# Antibody replacements around a target tryptophan

A tryptophan, flanked by a phenylalanine and acidic side chains on the same helix, marks this site on a nucleotidyltransferase domain-containing protein from Bacteroidota. The binder is an antibody Fv. All structures and binding outcomes here are computed predictions, not measurements.

Target sequence: MSFGLPESLTEKITSILQNHSEVEEALIYGSRAKGNYREGSDIDMVLKGEQLNETIRNQIFWEIDELNSPYTLDLSIYHQITSQELIQHIDRVGKSLYSPNKQADRI

Starting heavy and light chains: VH: EVQLVQSGAEVKKPGESLKISCKGSGYTLTIKRIGWVRQMPGKGLEWMGDINLHHSFITYSEKFKVQVTISADKSISTAYLQWSSLKASDTAMYYCARLRNFSLLDDEEFKDYWGQGTLVTVSS VL: DIVMTQTPLSLSVTPGQPASISCRSSQSLLNINGNTYLHWYLQKPGQSPQLLIYKASNRASGVPDRFSGSGSGTDFTLKISRVEAEDVGVYYCSQGHRLPLTFGQGTKVEIK

Structure prediction before any mutation:
Amino acid sequence: MSFGLPESLTEKITSILQNHSEVEEALIYGSRAKGNYREGSDIDMVLKGEQLNETIRNQIFWEIDELNSPYTLDLSIYHQITSQELIQHIDRVGKSLYSPNKQADRI
Amino acid sequence: EVQLVQSGAEVKKPGESLKISCKGSGYTLTIKRIGWVRQMPGKGLEWMGDINLHHSFITYSEKFKVQVTISADKSISTAYLQWSSLKASDTAMYYCARLRNFSLLDDEEFKDYWGQGTLVTVSS
Amino acid sequence: DIVMTQTPLSLSVTPGQPASISCRSSQSLLNINGNTYLHWYLQKPGQSPQLLIYKASNRASGVPDRFSGSGSGTDFTLKISRVEAEDVGVYYCSQGHRLPLTFGQGTKVEIK
Repeated sequence: MSFGLPESLTEKITSILQNHSEVEEALIYGSRAKGNYREGSDIDMVLKGEQLNETIRNQIFWEIDELNSPYTLDLSIYHQITSQELIQHIDRVGKSLYSPNKQADRI
Repeated sequence: EVQLVQSGAEVKKPGESLKISCKGSGYTLTIKRIGWVRQMPGKGLEWMGDINLHHSFITYSEKFKVQVTISADKSISTAYLQWSSLKASDTAMYYCARLRNFSLLDDEEFKDYWGQGTLVTVSS
Repeated sequence: DIVMTQTPLSLSVTPGQPASISCRSSQSLLNINGNTYLHWYLQKPGQSPQLLIYKASNRASGVPDRFSGSGSGTDFTLKISRVEAEDVGVYYCSQGHRLPLTFGQGTKVEIK
């Protein structure tokens, strides 16, 4: 359904992300965000949050990997990306998978 | 039947290199990630890190990150633990394991698999 | 790192009597998803560790019902209702909540 992924999987990923307060937003980019994905396409995900570091990224990756889904996760931290082409792609086509405070709570 | 079979015991001298192996057999789709656990003589268990055999993503315990190298050859369902220069303090039993430490699934078979262990003795 | 503290570190038990092992974590092991990632292992003499209890209270496949786990948050207990000779070994609690994965110091159980 969402991004060509089962809702059960996206709900489990969201549940994992909720346990990491450093994550301010998670975006899907690449073919799954554009809608031109294939069945075997990677999940290209980027995390936003100023407190994020490689330890936290590894923890989240490890937790998602334990779900044993058939999909391959590519997980990165937005403020650590050095490729301007990738940054521009994410900014243009990135779609929110997880945004705990942005839409429902302005306080 | 899923099994993890480790390479045999090693007796080494300080400064030597060593690479030990852990081979998965049986239905390999259930073994995506293999971890390494150290047990020093008379001591408890220490998680060293793990590797996903399918995409080679490695997670290290910070304590072991500079001491060992974890790697894999997915074509033969084998994980490796490697030292470039052994120390006497590396004397220990080393287990490989597929641990289900984190799972959101309640109805899934929550089962781990352990290798038989590889005793590494480092003495001058 | 989450520190796992077991008490006692050693138990000597008369066959047929109960045993109880405590494990305390330095942080809550309760995940927002409602699961508690606390596990118990037994390492029998000369053997690899084996899983006994997962997620605080669930018995692993093939584990006798004389083994039970309880607790929540930071305080956990493994109980053996009637200790048998085959239960001898070292018991470890472990946490799967946060990397690095960590184990308790172990509790050696012996028959007296």

Numbering runs sequentially along each chain, without an antibody scheme. Binder residues are labelled heavy or light, and unlabelled residues belong to the target. Each design is compared with the parent sequence, the best so far.

## Design 1

Q: Do heavy R33Q and R100N make the binder stick better?

A: Yes, predicted binding improves. In CDR-H1, heavy Gln33 still packs on Trp62 but gives up salt bridges to Asp65 and Glu66. In CDR-H3, heavy Asn100 only grazes Glu66, the arginine's salt-bridge partner. Heavy Thr59 and the heavy Ile58 backbone gain hydrogen bonds to Asn58, so shorter side chains may let the loops settle better. Both replacements are carried forward, their separate effects unknown.

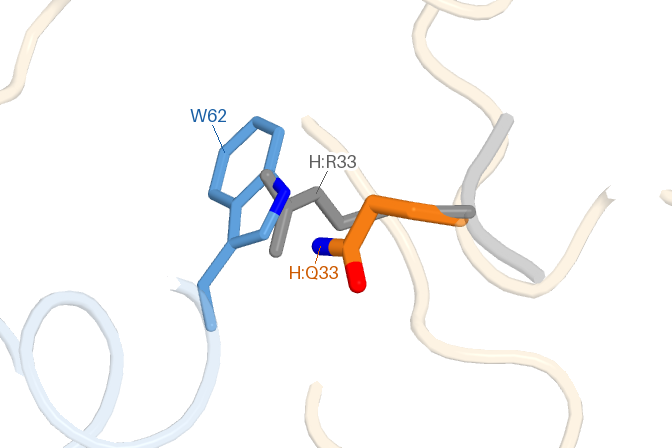
Heavy R33Q beside Trp62, with the old binder laid onto the new pose, the old side chain gray, the new orange and the target blue. Dashes in these pictures mark polar contacts in a single prediction; the text goes by what most predictions agree on, which may be fewer bonds.

## Design 2

Q: Is light L101V a downgrade from the parent sequence?

A: No, it is modelled as a lateral move. In CDR-L3, light Leu101 only brushes Trp62, and the shorter valine makes no steady contact. There was probably little to lose. Leucine stays.

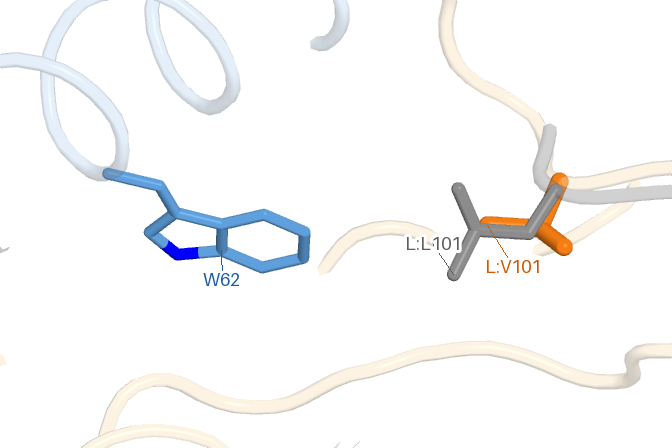
Light L101V beside Trp62.

## Design 3

Q: What are light R98Q and L99Y likely to do to binding?

A: They are predicted to diminish it greatly. In CDR-L3, light Gln98 loses arginine's hydrogen bond to the Asn19 backbone. Light Tyr99 keeps leucine's contacts with Thr55 and Gln59 but packs on Asn58 instead of Trp62. Either loss could matter, and neither replacement is kept.

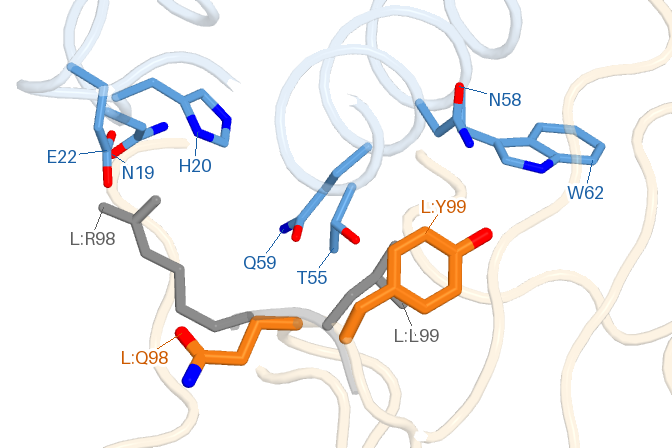
Light R98Q and L99Y with Asn19, Thr55, Asn58, Gln59 and Trp62.

## Design 4

Q: Does heavy N100G make a better or a worse binder?

A: A far worse one, by prediction. Heavy Asn100 merely grazes Glu66, yet with glycine there, heavy Lys32 loses its Asp65 salt bridge and heavy Phe102 leaves Gln59. Glycine's flexibility may unsettle CDR-H3 and its neighbours. Asparagine stays.

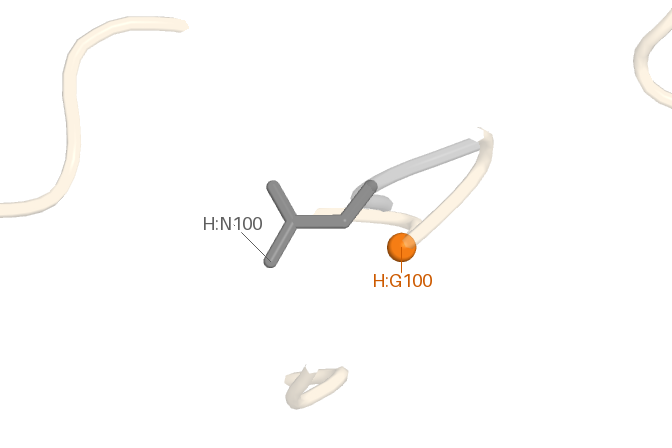
Heavy N100G, with the old binder laid onto the new pose and no target residue close enough to draw.

## Design 5

Q: If built, would light N33T beat the parent sequence?

A: Probably not; they are computed to be even. Both small polar side chains only skim Ser15 from CDR-L1, suggesting a peripheral position. The parent sequence stands.

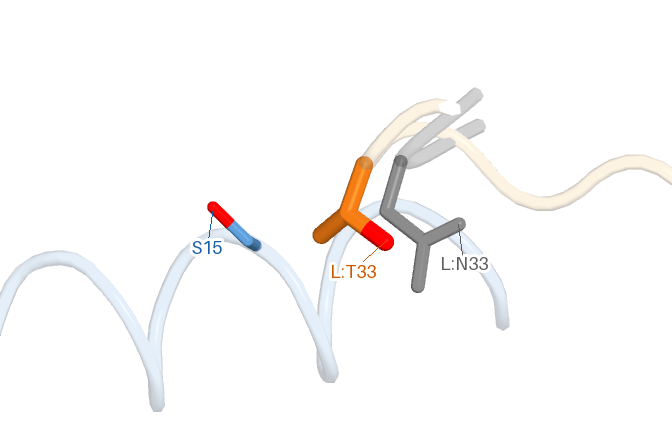
Light N33T beside Ser15.

## Design 6

Q: Is the design with heavy Q33V and T59N a stronger or a weaker binder?

A: A much weaker one in the model. Heavy Val33 still meets Trp62, and heavy Asn59 in CDR-H2 keeps the hydrogen bond to Asn58 and adds packing. However, heavy Leu104 loses Leu67 and light Leu99 loses Trp62, hinting at an indirect cost that cannot be assigned to either replacement. Both are dropped.

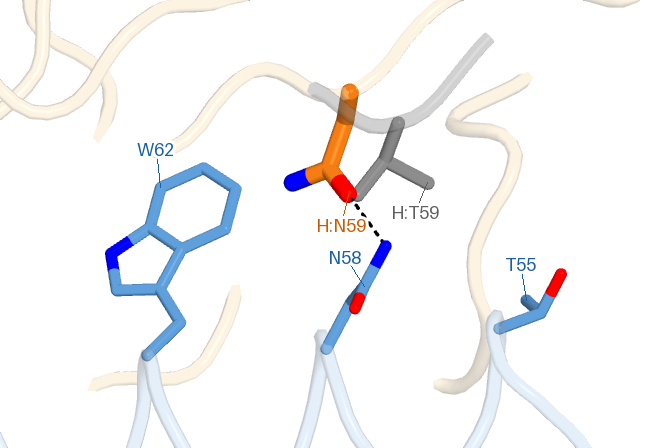
Heavy T59N with Thr55, Asn58 and Trp62.

## Design 7

Q: Do heavy F57H and R98Y improve the binder's hold?

A: No, predicted binding is far worse. In the parent sequence, heavy Phe57 in CDR-H2 lies against Arg57, Asn58 and Phe61, while heavy Arg98 in CDR-H3 forms a salt bridge with Glu66. Histidine is less hydrophobic and tyrosine lacks the charge, so either could hurt, but the design cannot be placed reliably and its contacts are unknown. Neither is kept.

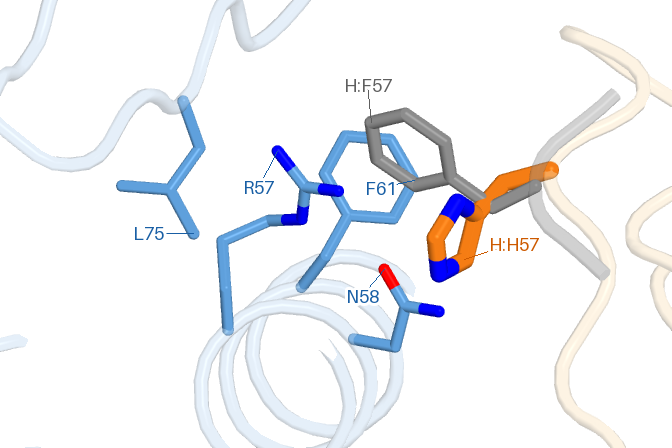
Heavy F57H laid onto the earlier pose, with Arg57, Asn58, Phe61 and Leu75.

## Design 8

Q: Should heavy F102N with light R98F count as a downgrade?

A: Yes, a severe predicted downgrade. Heavy Phe102 in CDR-H3 spreads its ring over Gln59, Trp62 and Glu63, and light Arg98 donates a hydrogen bond to the Asn19 backbone. The replacements remove both ring and donor, and no trustworthy pose emerges to show which matters more. The parent sequence stands.

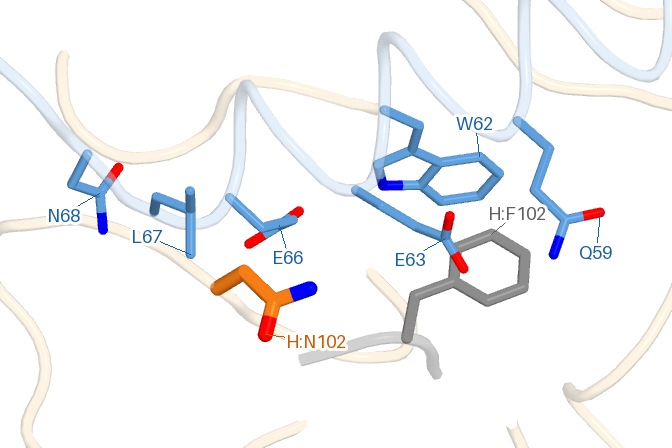
Heavy F102N laid onto the earlier pose, near Gln59, Trp62, Glu63 and Glu66.

## Design 9

Q: What is heavy D50K expected to do to binding?

A: The prediction is that it diminishes it. Heavy Asp50 in CDR-H2 rests against Trp62, whereas lysine forms salt bridges with Asp65 and Glu66. The pose shifts: heavy Gln33 trades Trp62 for hydrogen bonds, heavy His55 leaves Phe61, and heavy Lys32 loses its salt bridge. The new charge pairs apparently cannot repay those losses, so aspartate stays.

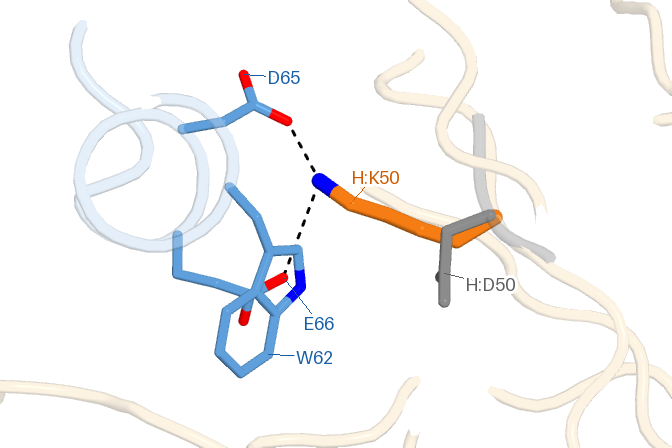
Heavy D50K with Trp62, Asp65 and Glu66, the old binder laid onto the new pose.

## Design 10

Q: Would heavy H55I outbind the parent sequence?

A: Probably not; the model puts them level. Isoleucine packs on Phe61 from CDR-H2 as histidine does, while the heavy Ile58 backbone loses its hydrogen bond to Asn58. Extra hydrophobicity seems to bring no net benefit, and it is not adopted.

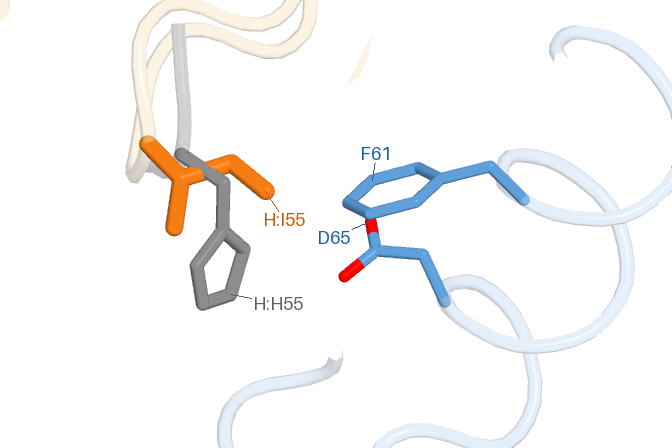
Heavy H55I with Phe61 and Asp65, the old binder laid onto the new pose.

## Design 11

Q: Which describes the heavy H55Q design, a stronger binder or a weaker one?

A: A stronger one, as computed. Glutamine preserves the Phe61 contact, and heavy Asn52 now packs on that ring too. A flexible side chain with a polar tip may fit this spot better than histidine or branched isoleucine. Heavy Gln55 joins the parent sequence.

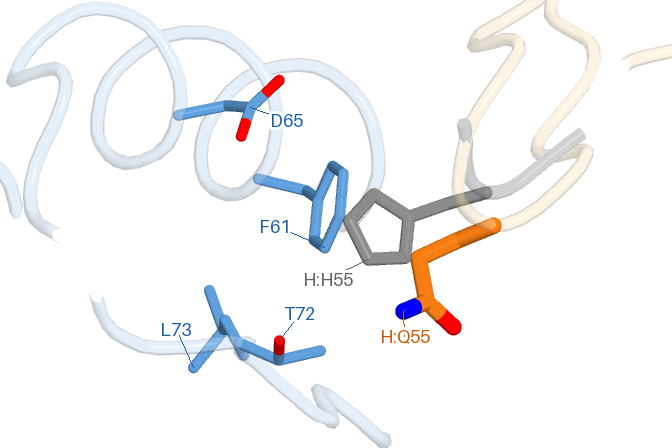
Heavy H55Q with Phe61, Asp65, Thr72 and Leu73.

## Design 12

Q: Does heavy N52F make the binder stick better?

A: No, predicted binding stays roughly where it was. Heavy Asn52 in CDR-H2 touches Phe61 and hydrogen-bonds to Asp65. Phenylalanine covers Phe61 and Trp62 but cannot make that bond, and heavy Lys32 loses hydrogen bonds to Asn68 and the Asp65 backbone. Gains and losses may cancel, and the replacement is not kept.

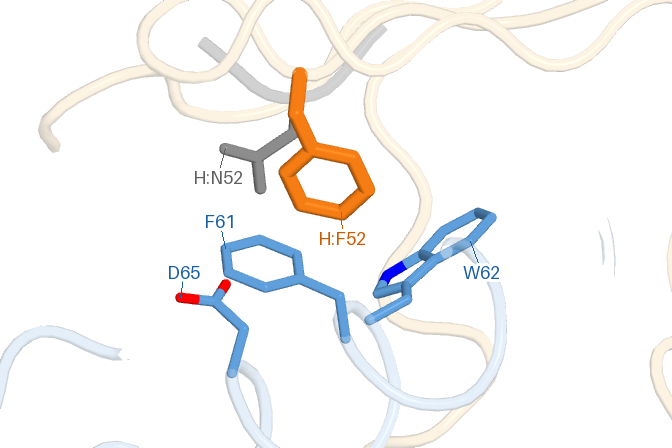
Heavy N52F with Phe61, Trp62 and Asp65.

## Design 13

Q: Is heavy N52Q a downgrade from the parent sequence?

A: No, it is a predicted upgrade. Glutamine exchanges asparagine's Phe61 and Asp65 contacts for packing on Trp62, while heavy His54 picks up Phe61 and a hydrogen bond to Asp65. Heavy Lys32 loses its bonds to Asp65 but settles against Glu66. Since phenylalanine also reaches Trp62, the benefit may lie in how these neighbours rearrange. Heavy Gln52 is carried forward.

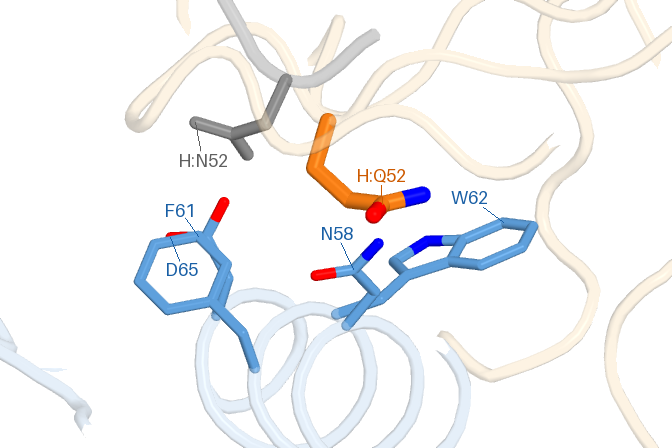
Heavy N52Q with Asn58, Phe61, Trp62 and Asp65.

## Design 14

Q: How are heavy H54Y and R98K likely to affect binding?

A: They diminish it in the model. In CDR-H2, heavy Tyr54 loses histidine's hold on Phe61 and Asp65, whereas heavy Lys98 preserves the Glu66 salt bridge. That points toward the bulkier tyrosine, though the pairing leaves the cause uncertain. Both are dropped.

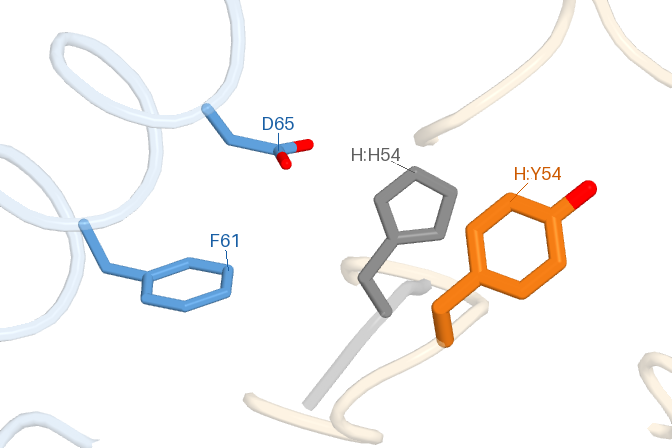
Heavy H54Y with Phe61 and Asp65.

## Design 15

Q: Do heavy K32R and Q55N yield a better or a worse binder?

A: A far worse predicted binder. In CDR-H1, heavy Arg32 keeps the Asn68 hydrogen bond but swaps lysine's packing on Asp65 and Glu66 for an Asp65 salt bridge. Heavy Gln55, in the current parent sequence, packs on Phe61 and hydrogen-bonds to the Leu73 backbone. Asparagine, a carbon shorter, loses that bond and scarcely reaches the ring. Heavy Gln52 and heavy His54 also lose their aromatic partners. Either replacement may be responsible, and neither stays.

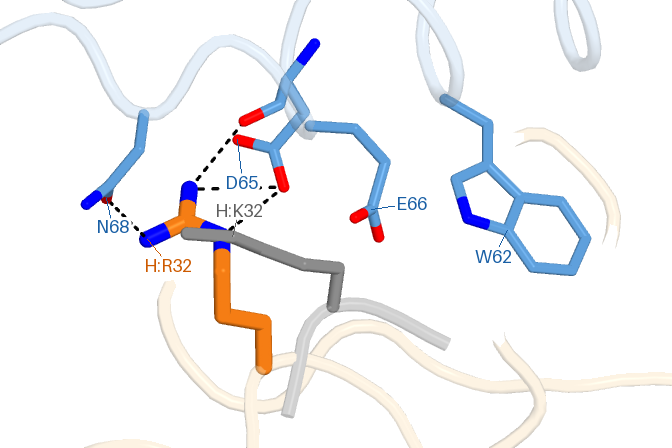
Heavy K32R with Trp62, Asp65, Glu66 and Asn68.

## Design 16

Q: If built, would heavy F102Q beat the parent sequence?

A: Probably not; it is predicted to fall far short. Heavy Phe102 lies across Gln59, Trp62, Glu63 and Glu66, while glutamine only brushes Gln59 and Glu63. This lone replacement suggests that the helix face needs a broad hydrophobic ring here, consistent with design 8. Phenylalanine stays.

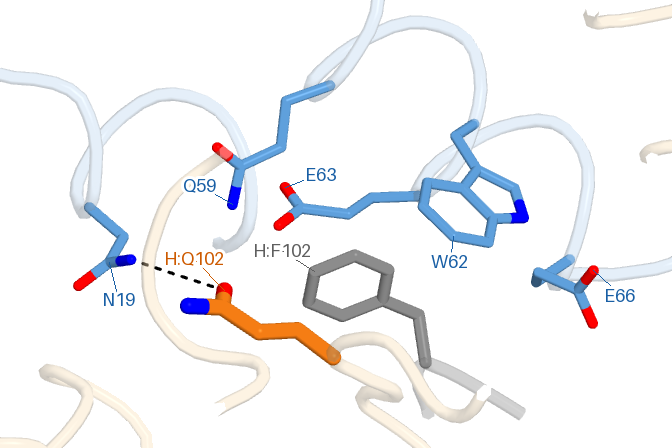
Heavy F102Q with Gln59, Trp62, Glu63 and Glu66.

## Design 17

Q: Do heavy N101W and D106L give a stronger or a weaker binder?

A: A much weaker one, by prediction. In CDR-H3, heavy Trp101 loses asparagine's faint contact with Trp62, and heavy position 106 has no steady partner before or after. Elsewhere, light Leu99 leaves Trp62 and heavy Lys32 leaves Glu66, but other packing appears. The contacts do not explain so large a drop. Neither replacement is kept.

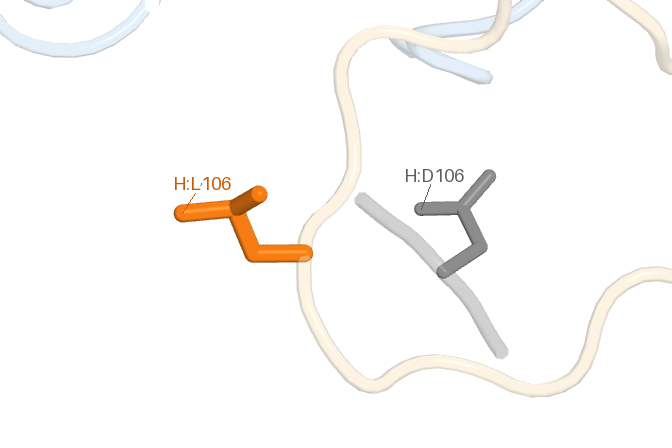
Heavy D106L, with the old binder laid onto the new pose and no target residue near enough to show.

## What the target wants

The best of the series is design 13, which carries heavy R33Q, N52Q, H55Q and R100N and is predicted to bind far better than the start.

Its sequence: VH: EVQLVQSGAEVKKPGESLKISCKGSGYTLTIKQIGWVRQMPGKGLEWMGDIQLHQSFITYSEKFKVQVTISADKSISTAYLQWSSLKASDTAMYYCARLNNFSLLDDEEFKDYWGQGTLVTVSS VL: DIVMTQTPLSLSVTPGQPASISCRSSQSLLNINGNTYLHWYLQKPGQSPQLLIYKASNRASGVPDRFSGSGSGTDFTLKISRVEAEDVGVYYCSQGHRLPLTFGQGTKVEIK

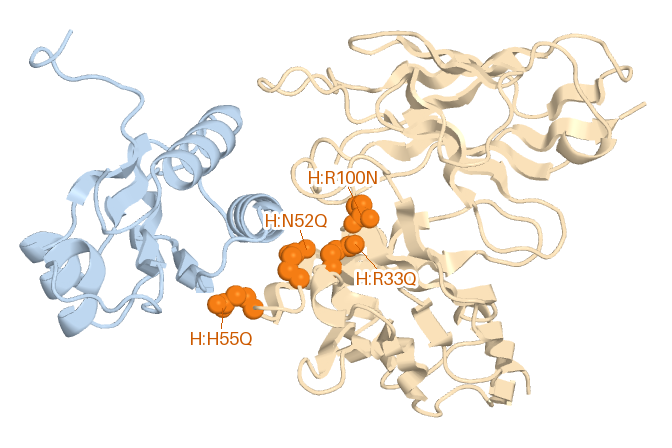
The whole final complex, with the target pale blue, the binder pale orange and side chains that differ from the start as orange spheres.

The predictions favor close packing around Trp62 and Phe61. Heavy Phe102 makes the clearest case for an aromatic ring, and glutamine is the best residue tried at heavy 52 and 55. Heavy Gln33 and light Leu99 complete the packing on Trp62, while heavy His54 and heavy Phe57 flank Phe61, though the evidence for these comes from paired replacements.

Polar contacts surround this core. In the favored model, positively charged heavy Arg98 pairs with Glu66, and hydrogen bonds link heavy Lys32 to Asn68, heavy Thr59 to Asn58, and light Arg98 to the Asn19 backbone. Light 33 and 101 tolerate the conservative replacements tried.

The predictions disfavor glycine at heavy 100, an amide in place of the ring at heavy 102, and lysine at heavy 50. Although the site is acidic, they argue against adding salt bridges at the expense of packing on its aromatic residues.